# Nanobody edits against a bacterial urease complex component

The target is a component of a bacterial urease complex, possibly a single domain of the full protein.

Target sequence: MKKQKLISNQMEKHTIATKMQKTNLKSLSRFMQILDGSFPSGVFVHSFGLEPHILKEKVKDINSLKIYLENLIIDQYSKIEFVYVKKVYEALEKEKLNLVKKLDNELGTYLTFEFAKASRDIGQNYFAQIKNLASKDIVKEYFSLIENKFCIGNEIIVLSVMAFDMDICLEDFIVMWTKKNLINIAVTTLKISRIKPSEIQKMLFEIDEILEKFDYKNIKNKITNFNPLFEEIIFAHKNLEPKLFVT

Starting nanobody (VHH): QVQLVESGGGSVQAGGSLRLSCAASGSNIILRTSGWYRQAPGKQRELVAAILPDGGLDYADFVKGRFTISRDNAKNTVYLQMNSLKPEDTAVYYCKAFIKDRYSDAPGEDYWGQGTQVTVSS

Predicted structure:
Amino acid sequence: MKKQKLISNQMEKHTIATKMQKTNLKSLSRFMQILDGSFPSGVFVHSFGLEPHILKEKVKDINSLKIYLENLIIDQYSKIEFVYVKKVYEALEKEKLNLVKKLDNELGTYLTFEFAKASRDIGQNYFAQIKNLASKDIVKEYFSLIENKFCIGNEIIVLSVMAFDMDICLEDFIVMWTKKNLINIAVTTLKISRIKPSEIQKMLFEIDEILEKFDYKNIKNKITNFNPLFEEIIFAHKNLEPKLFVT
Amino acid sequence: QVQLVESGGGSVQAGGSLRLSCAASGSNIILRTSGWYRQAPGKQRELVAAILPDGGLDYADFVKGRFTISRDNAKNTVYLQMNSLKPEDTAVYYCKAFIKDRYSDAPGEDYWGQGTQVTVSS
């Protein structure tokens, strides 16, 4: 009875994962709640790791905003955050809790100080709100490591672990997480620019072309030792007229 | 029902050693993330050491290499070897383990022991 039930449960898990390349309705509804802008996760501006005056200087119209957001995806998220999410999903599938801990604690070393600070602060806020919602044992145990301060609890790690708990596939998580951040950044510019809300909504639809065409199957398993975060930020600032270097 | 029972506490002089044991009672169980906590009078309970299901170890900063956590999965027992004990290590030590039924799909749960007193005299 118990042995046969365990084997049956493993077969059901395998079958569900195979059939659910896309997020089921319950998981979609719940994750939309977690990612919603009214969710008590942290300061709106703080979640971007950028100061508002930098955005005001670099975002002059809807086209410059679009370029900034495209560069954020192409030059940072695809090279750092997406790599870490893929590794977290693989570690969770293999029941490698210590590896998840190591990935969480390592992520900040690839981020600027402001991004790393935002990642920790927002991640801890998400953790505080969702820690009792976990269902899978390995996810509950990961949250316990954050509670006991053995894990930093970076935003994207906390959210990707929760998405895994909810059987949200890697591609769906990446799209939802990225879109949430793009929306948050774009809405910030309404407070410091003459960009109209309708222009932002249209631009955000247009950026989805990047997410649709992104090659999720070939996300690398390692951040190369030739792409430190400071180099990625400098490259991004070239595309955004780097006021940080002019003072 | 599953119970965690600590043993090995007691009184010892500064510089001495103690070995705490935490045995889980129950059949067909798996100990996953396990750890030791301590609470001195008037202070908050604090983590001392943890051992993860895949073998990772974590220690609080105040341990400074003096304590070693280990686990015997065949005996469902978690150990804390405490060396070079100091008077500030005086506390009630609690075992905590995340325990899952080996054959059930039910979610695992955290369990706490009742605690064992450790007293270190100068």

The site is mostly helical and spans two stretches of the target, E95 to K101 and S135 to F150. It mixes charged residues such as D137 and E141 with polar N98 and N148 and hydrophobic L97 and F150.

All structures and outcomes here are computed, and statements about binding describe predicted interfaces with no experiment behind them. Numbering runs sequentially along each chain and follows no antibody scheme.

## T33A

Binder T33, in CDR1, rests against target E141 and hydrogen bonds to it through both backbone and side chain. Replacing it with alanine is predicted to be very harmful. The model cannot place the binder reliably, plausibly because the threonine hydroxyl helps fix CDR1 on the E141 carboxylate. T33 stays.

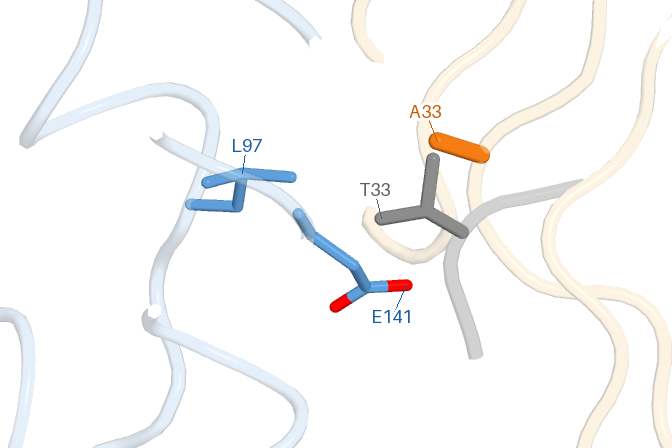
T33A beside target L97 and E141, with the old side chain gray, the new one orange and target residues blue. These views use one predicted model apiece and draw its polar contacts as dashes; some don't hold up in repeat predictions, and the text doesn't count them.

## P53G

Glycine replaces binder P53, a CDR2 residue that leans on target L97. Predicted affinity is about unchanged. G53 only grazes target E141, while binder A50 meets target F150 and binder K96 hydrogen bonds to target S144. These gains may offset the lost packing. The starting design remains the best so far.

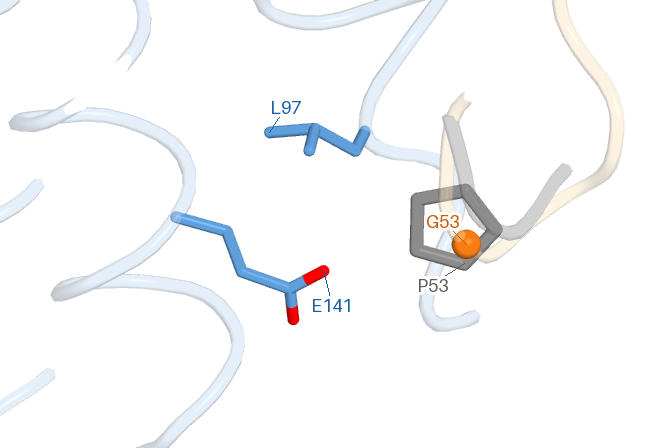
P53G with target L97 and E141.

## G56D

Binder G56, in CDR2, makes only glancing contact with target N98. With aspartate there, the design is far more likely to bind, by the model.

D56 itself still only brushes N98, so its own contacts do not explain the gain. Elsewhere, binder D54 forms a salt bridge with target K96, binder Y37 meets target F150, and binder K96 bonds to target S144. Binder Y37 and D54 lose their hydrogen bonds to target N148 and the L97 backbone, respectively, and binder L52 leaves target L145. Replacing a flexible glycine may settle the loop in a different position. G56D is carried forward.

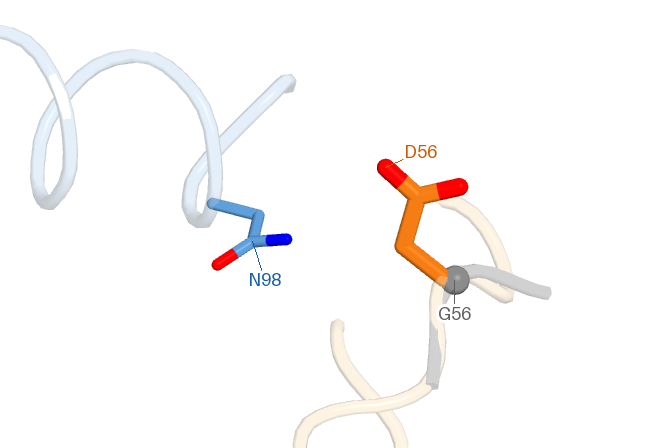
G56D near target N98, with the old binder laid onto the new pose.

## D54W, K96N and G108N

In the best design so far, binder D54 pairs with target K96. In CDR3, the binder's own K96 hydrogen bonds to target S144, and its G108 backbone to target D137. With tryptophan at 54 and asparagine at the other two, predicted affinity falls sharply. No dependable pose emerges. The indole may crowd CDR2, or CDR3 may need glycine's flexibility, but the effects cannot be separated. All three edits are dropped.

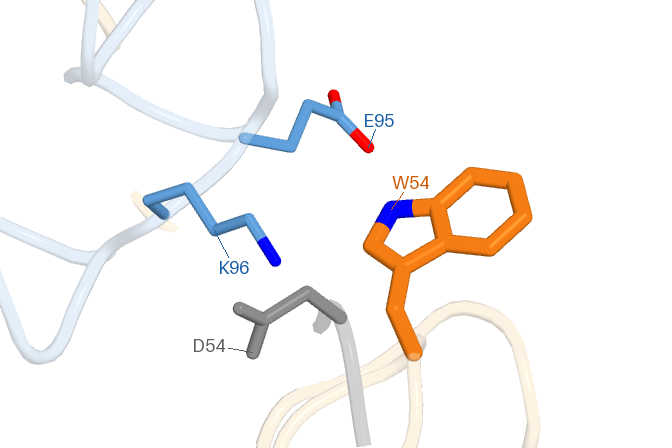
D54W near target E95 and K96, with the variant laid onto the earlier design's pose.

## D54Q, D58T, G108E and D110S

Binder D54 and D58 form salt bridges with target K96 and K101, respectively. The binder's G108 backbone bonds to target D137, and its D110 to target S144. Editing all four is predicted to be very harmful, and the binder's placement becomes uncertain. Three carboxylates disappear and a new one arrives near acidic D137, where repulsion is one possible cause. None of the edits is kept.

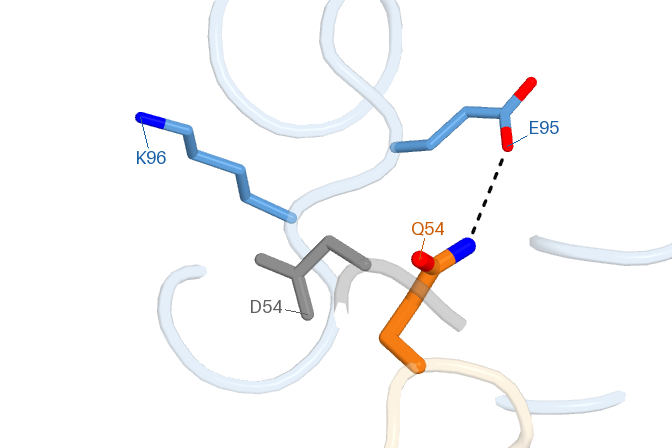
D54Q with target E95 and K96.

## D54Y

This design changes only binder D54, the salt bridge partner of target K96, to tyrosine. It is much less likely to bind, by the model. Y54 lies against target E95 instead. Binder R32 loses its packing with target D137, and binder D58 touches target F150 in place of binder Y37. A bulky neutral ring probably fits beside target K96 less well than a smaller acid. D54 stays.

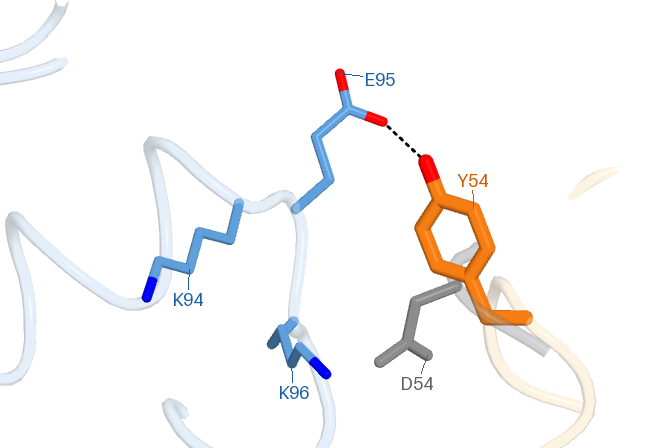
D54Y with target K94, E95 and K96.

## T33V, D54G, P107V and G108N

Binder T33 holds target E141, and binder D54 pairs with target K96. In CDR3, P107 sits against target S135 and K140, and the G108 backbone bonds to target D137. With all four replaced, predicted affinity drops steeply, leaving no trustworthy complex to inspect. Valine, like alanine, lacks the hydroxyl of T33, which may contribute, though the other edits could matter as much. The set is discarded.

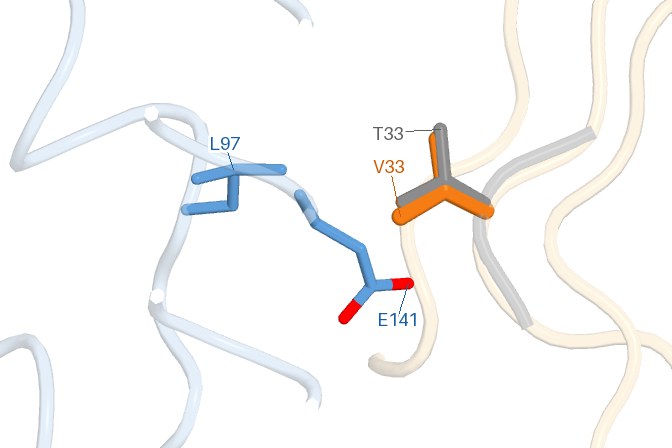
T33V near target L97 and E141, with the variant laid onto the earlier design's pose.

## D58I

Isoleucine replaces binder D58, the CDR2 partner in a salt bridge with target K101. The edit is predicted to be harmless, with no clear gain. I58 nestles against target K101 and F150, so hydrophobic contact may stand in for the charge pair. Binder Y37 and L47 engage target N148, and binder D56 bonds to target N98. Meanwhile binder D54 loses its salt bridge, and binder Y37 and K100 lose packing with target F150 and D137. The best design so far still carries G56D alone.

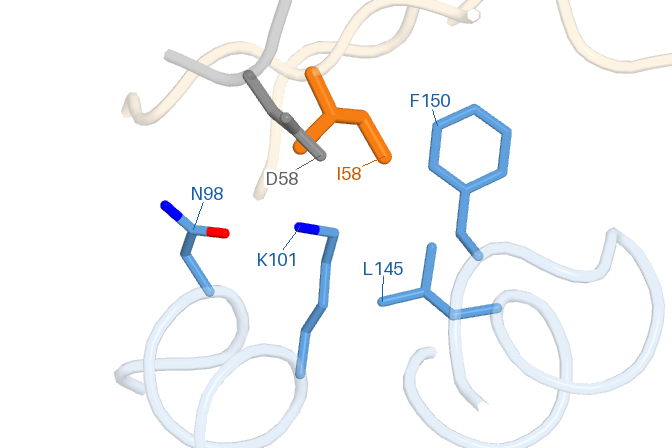
D58I with target N98, K101, L145 and F150.

## P53V, D54E and D58I

These edits all lie in CDR2, where P53 touches target L97, and D54 and D58 pair with target K96 and K101. Together they are predicted to be helpful.

V53 lightly brushes target E95, L97, I138 and E141. E54 lies along target K96 and L97 and hydrogen bonds to the backbone of L97 and N98, while I58 again covers K101 and F150. Binder D56 bonds to target N98, and binder Y37 and K100 lose the same packing as with D58I alone. Since D58I by itself is neutral, the gain probably involves position 53 or 54, perhaps through glutamate's longer reach to the target backbone. All three edits are carried forward.

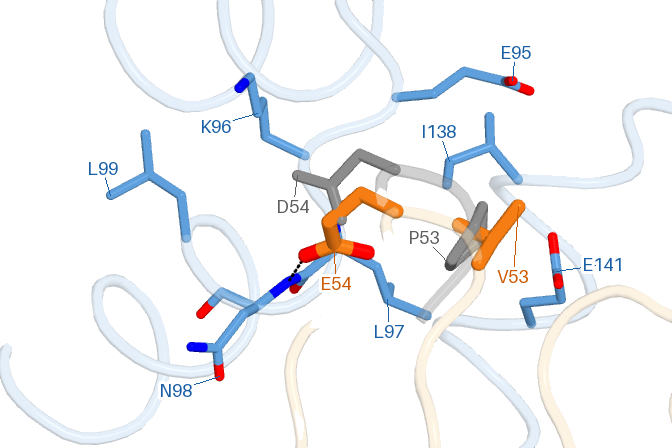
D54E and P53V with target residues including K96, L97, N98 and E141.

## T33Y, E54D and K96S

Binder T33 hydrogen bonds to target E141, binder E54 to the target backbone at L97 and N98, and binder K96 to target S144. After the three edits, the design is far less likely to bind, by the model.

Y33 touches E141 without bonding to it, and S96 has no consistent partner. D54 keeps the backbone bonds but loses packing with L97. Binder P107 leaves target S135 and K140, although binder R32 gains a salt bridge to target D137. The missing E141 bonds are a likely factor, given T33A, but this design does not isolate them. The edits are dropped.

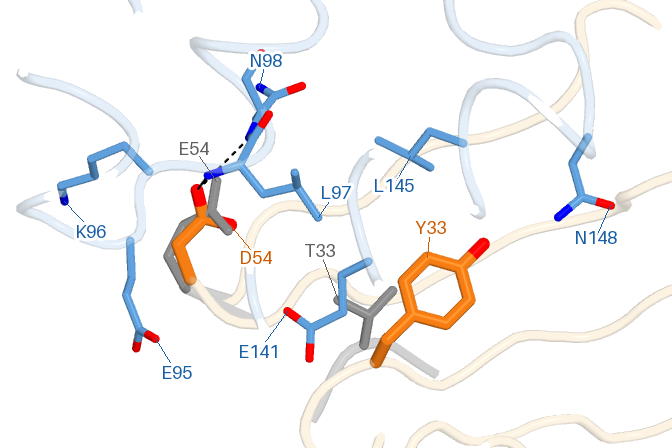
E54D and T33Y with target residues including K96, L97, N98 and E141.

## P107N

Binder P107, which rests on target S135 and K140, becomes asparagine. Predicted affinity holds roughly steady. N107 hydrogen bonds to the S135 backbone, and the binder's G108 backbone to K140. Binder R32 pairs with target D137, and binder L47 touches target N148. The new contacts may simply balance the loss of proline's packing and rigidity. The best design so far is unchanged.

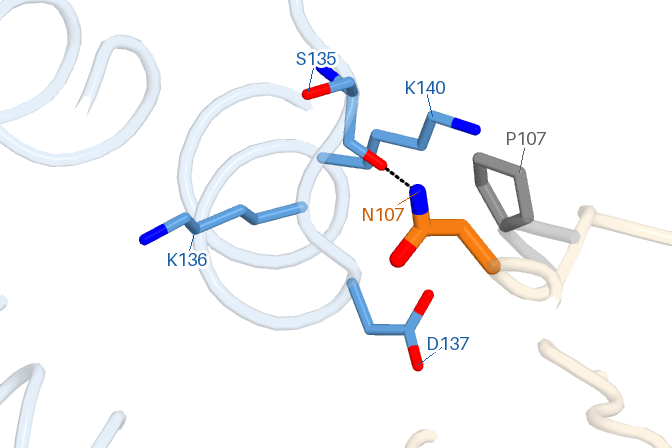
P107N with target S135, K136, D137 and K140.

## Y103N

Binder Y103, in CDR3, has no lasting contact with the target. Changing it to asparagine is predicted to be harmless. N103 finds no partner either, which probably explains why so little changes. The edit is not adopted here.

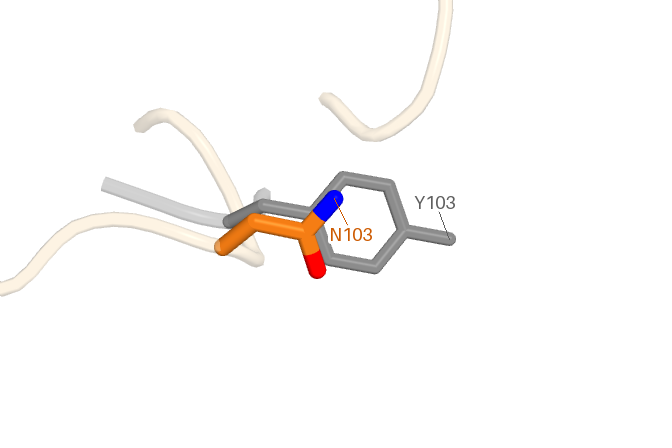
Y103N, with no target residue close enough to draw.

## R32N, L52Y, D56L and F98Y

Binder R32 forms salt bridges with target E95 and E141. In CDR2, L52 lies on target L97 and N98, and D56 bonds to N98. In CDR3, F98 covers target D137, K140 and E141. Replacing all four is predicted to be very harmful, and the model finds no convincing arrangement. Lost charge pairing, a lost hydrogen bond and crowding by the tyrosines are all possible causes. None of these edits is kept.

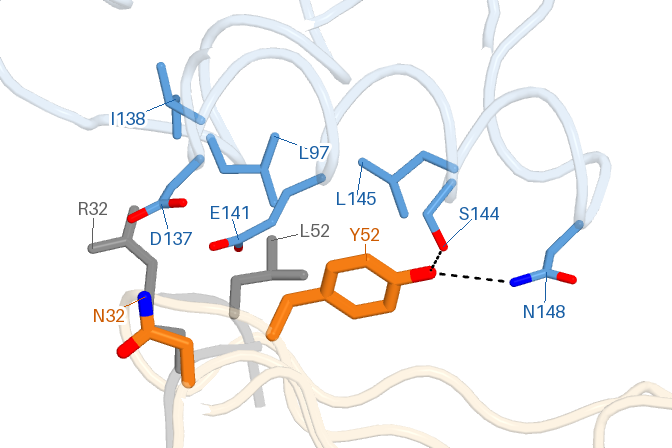
L52Y and R32N with target residues including L97, D137, E141 and L145.

## L31F, F98M, Y103N and P107N

Binder L31, in CDR1, and Y103 lack stable target contacts. Binder F98 sits on target D137, K140 and E141, and binder P107 on target S135 and K140. With these four edits, predicted affinity rises.

M98 covers the same residues as F98, N107 bonds to the S135 backbone, and F31 and N103 remain without regular partners. As with P107N alone, binder R32 pairs with target D137 and binder L47 meets target N148. Y103N and P107N are each neutral alone, which points to F98M, L31F or the combination. Flexible methionine may fit the helix better, but the contacts do not settle this. All four edits are kept.

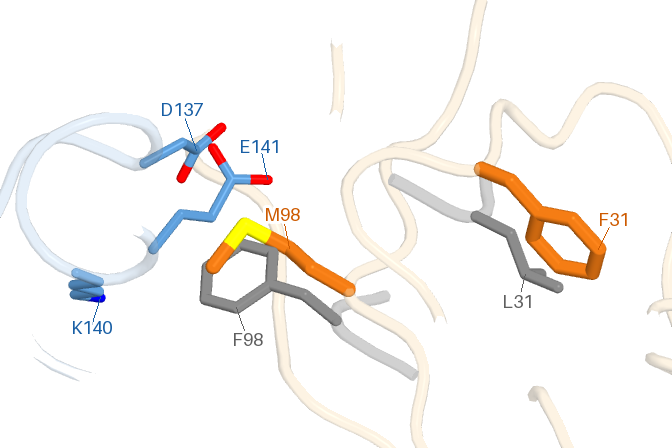
F98M and L31F with target D137, K140 and E141.

## L31F, P53V, D54E, G56D, D58I, F98M, Y103N and P107N together

The best design overall carries these eight edits. Its interface is confidently modelled, and its predicted affinity is far above that of the starting nanobody.

Final sequence: QVQLVESGGGSVQAGGSLRLSCAASGSNIIFRTSGWYRQAPGKQRELVAAILVEGDLIYADFVKGRFTISRDNAKNTVYLQMNSLKPEDTAVYYCKAMIKDRNSDANGEDYWGQGTQVTVSS

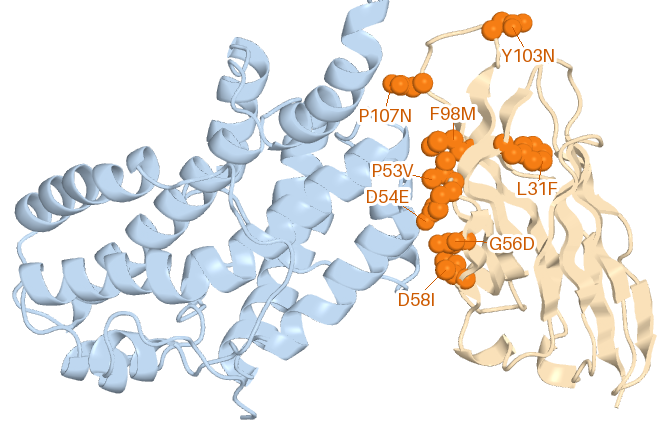
The whole final complex, with the target pale blue, the binder pale orange and side chains that differ from the start as orange spheres.

## What this target wants from a binder

The predictions favor positive charge and hydrogen bond donors facing target E95, D137 and E141, supplied by binder R32, T33, K100 and the G108 backbone. Threonine at 33 has the most direct support. Binder position 98 suits a hydrophobic side chain, methionine or phenylalanine, along the same helix.

In CDR2, they favor aspartate at 56, beside target N98, and an acid at 54, near target K96 and the adjoining backbone. Binder L52 covers target L97, and position 58 accepts either aspartate or isoleucine against target K101. Framework Y37 and L47 complete the interface at target N148 and F150, though neither is tested by an edit. Binder positions 53, 103 and 107 tolerate some change.

The predictions argue against removing the T33 hydroxyl or placing an aromatic ring at 54. Replacing binder R32 or G108 also looks risky, although that evidence comes only from designs with several edits.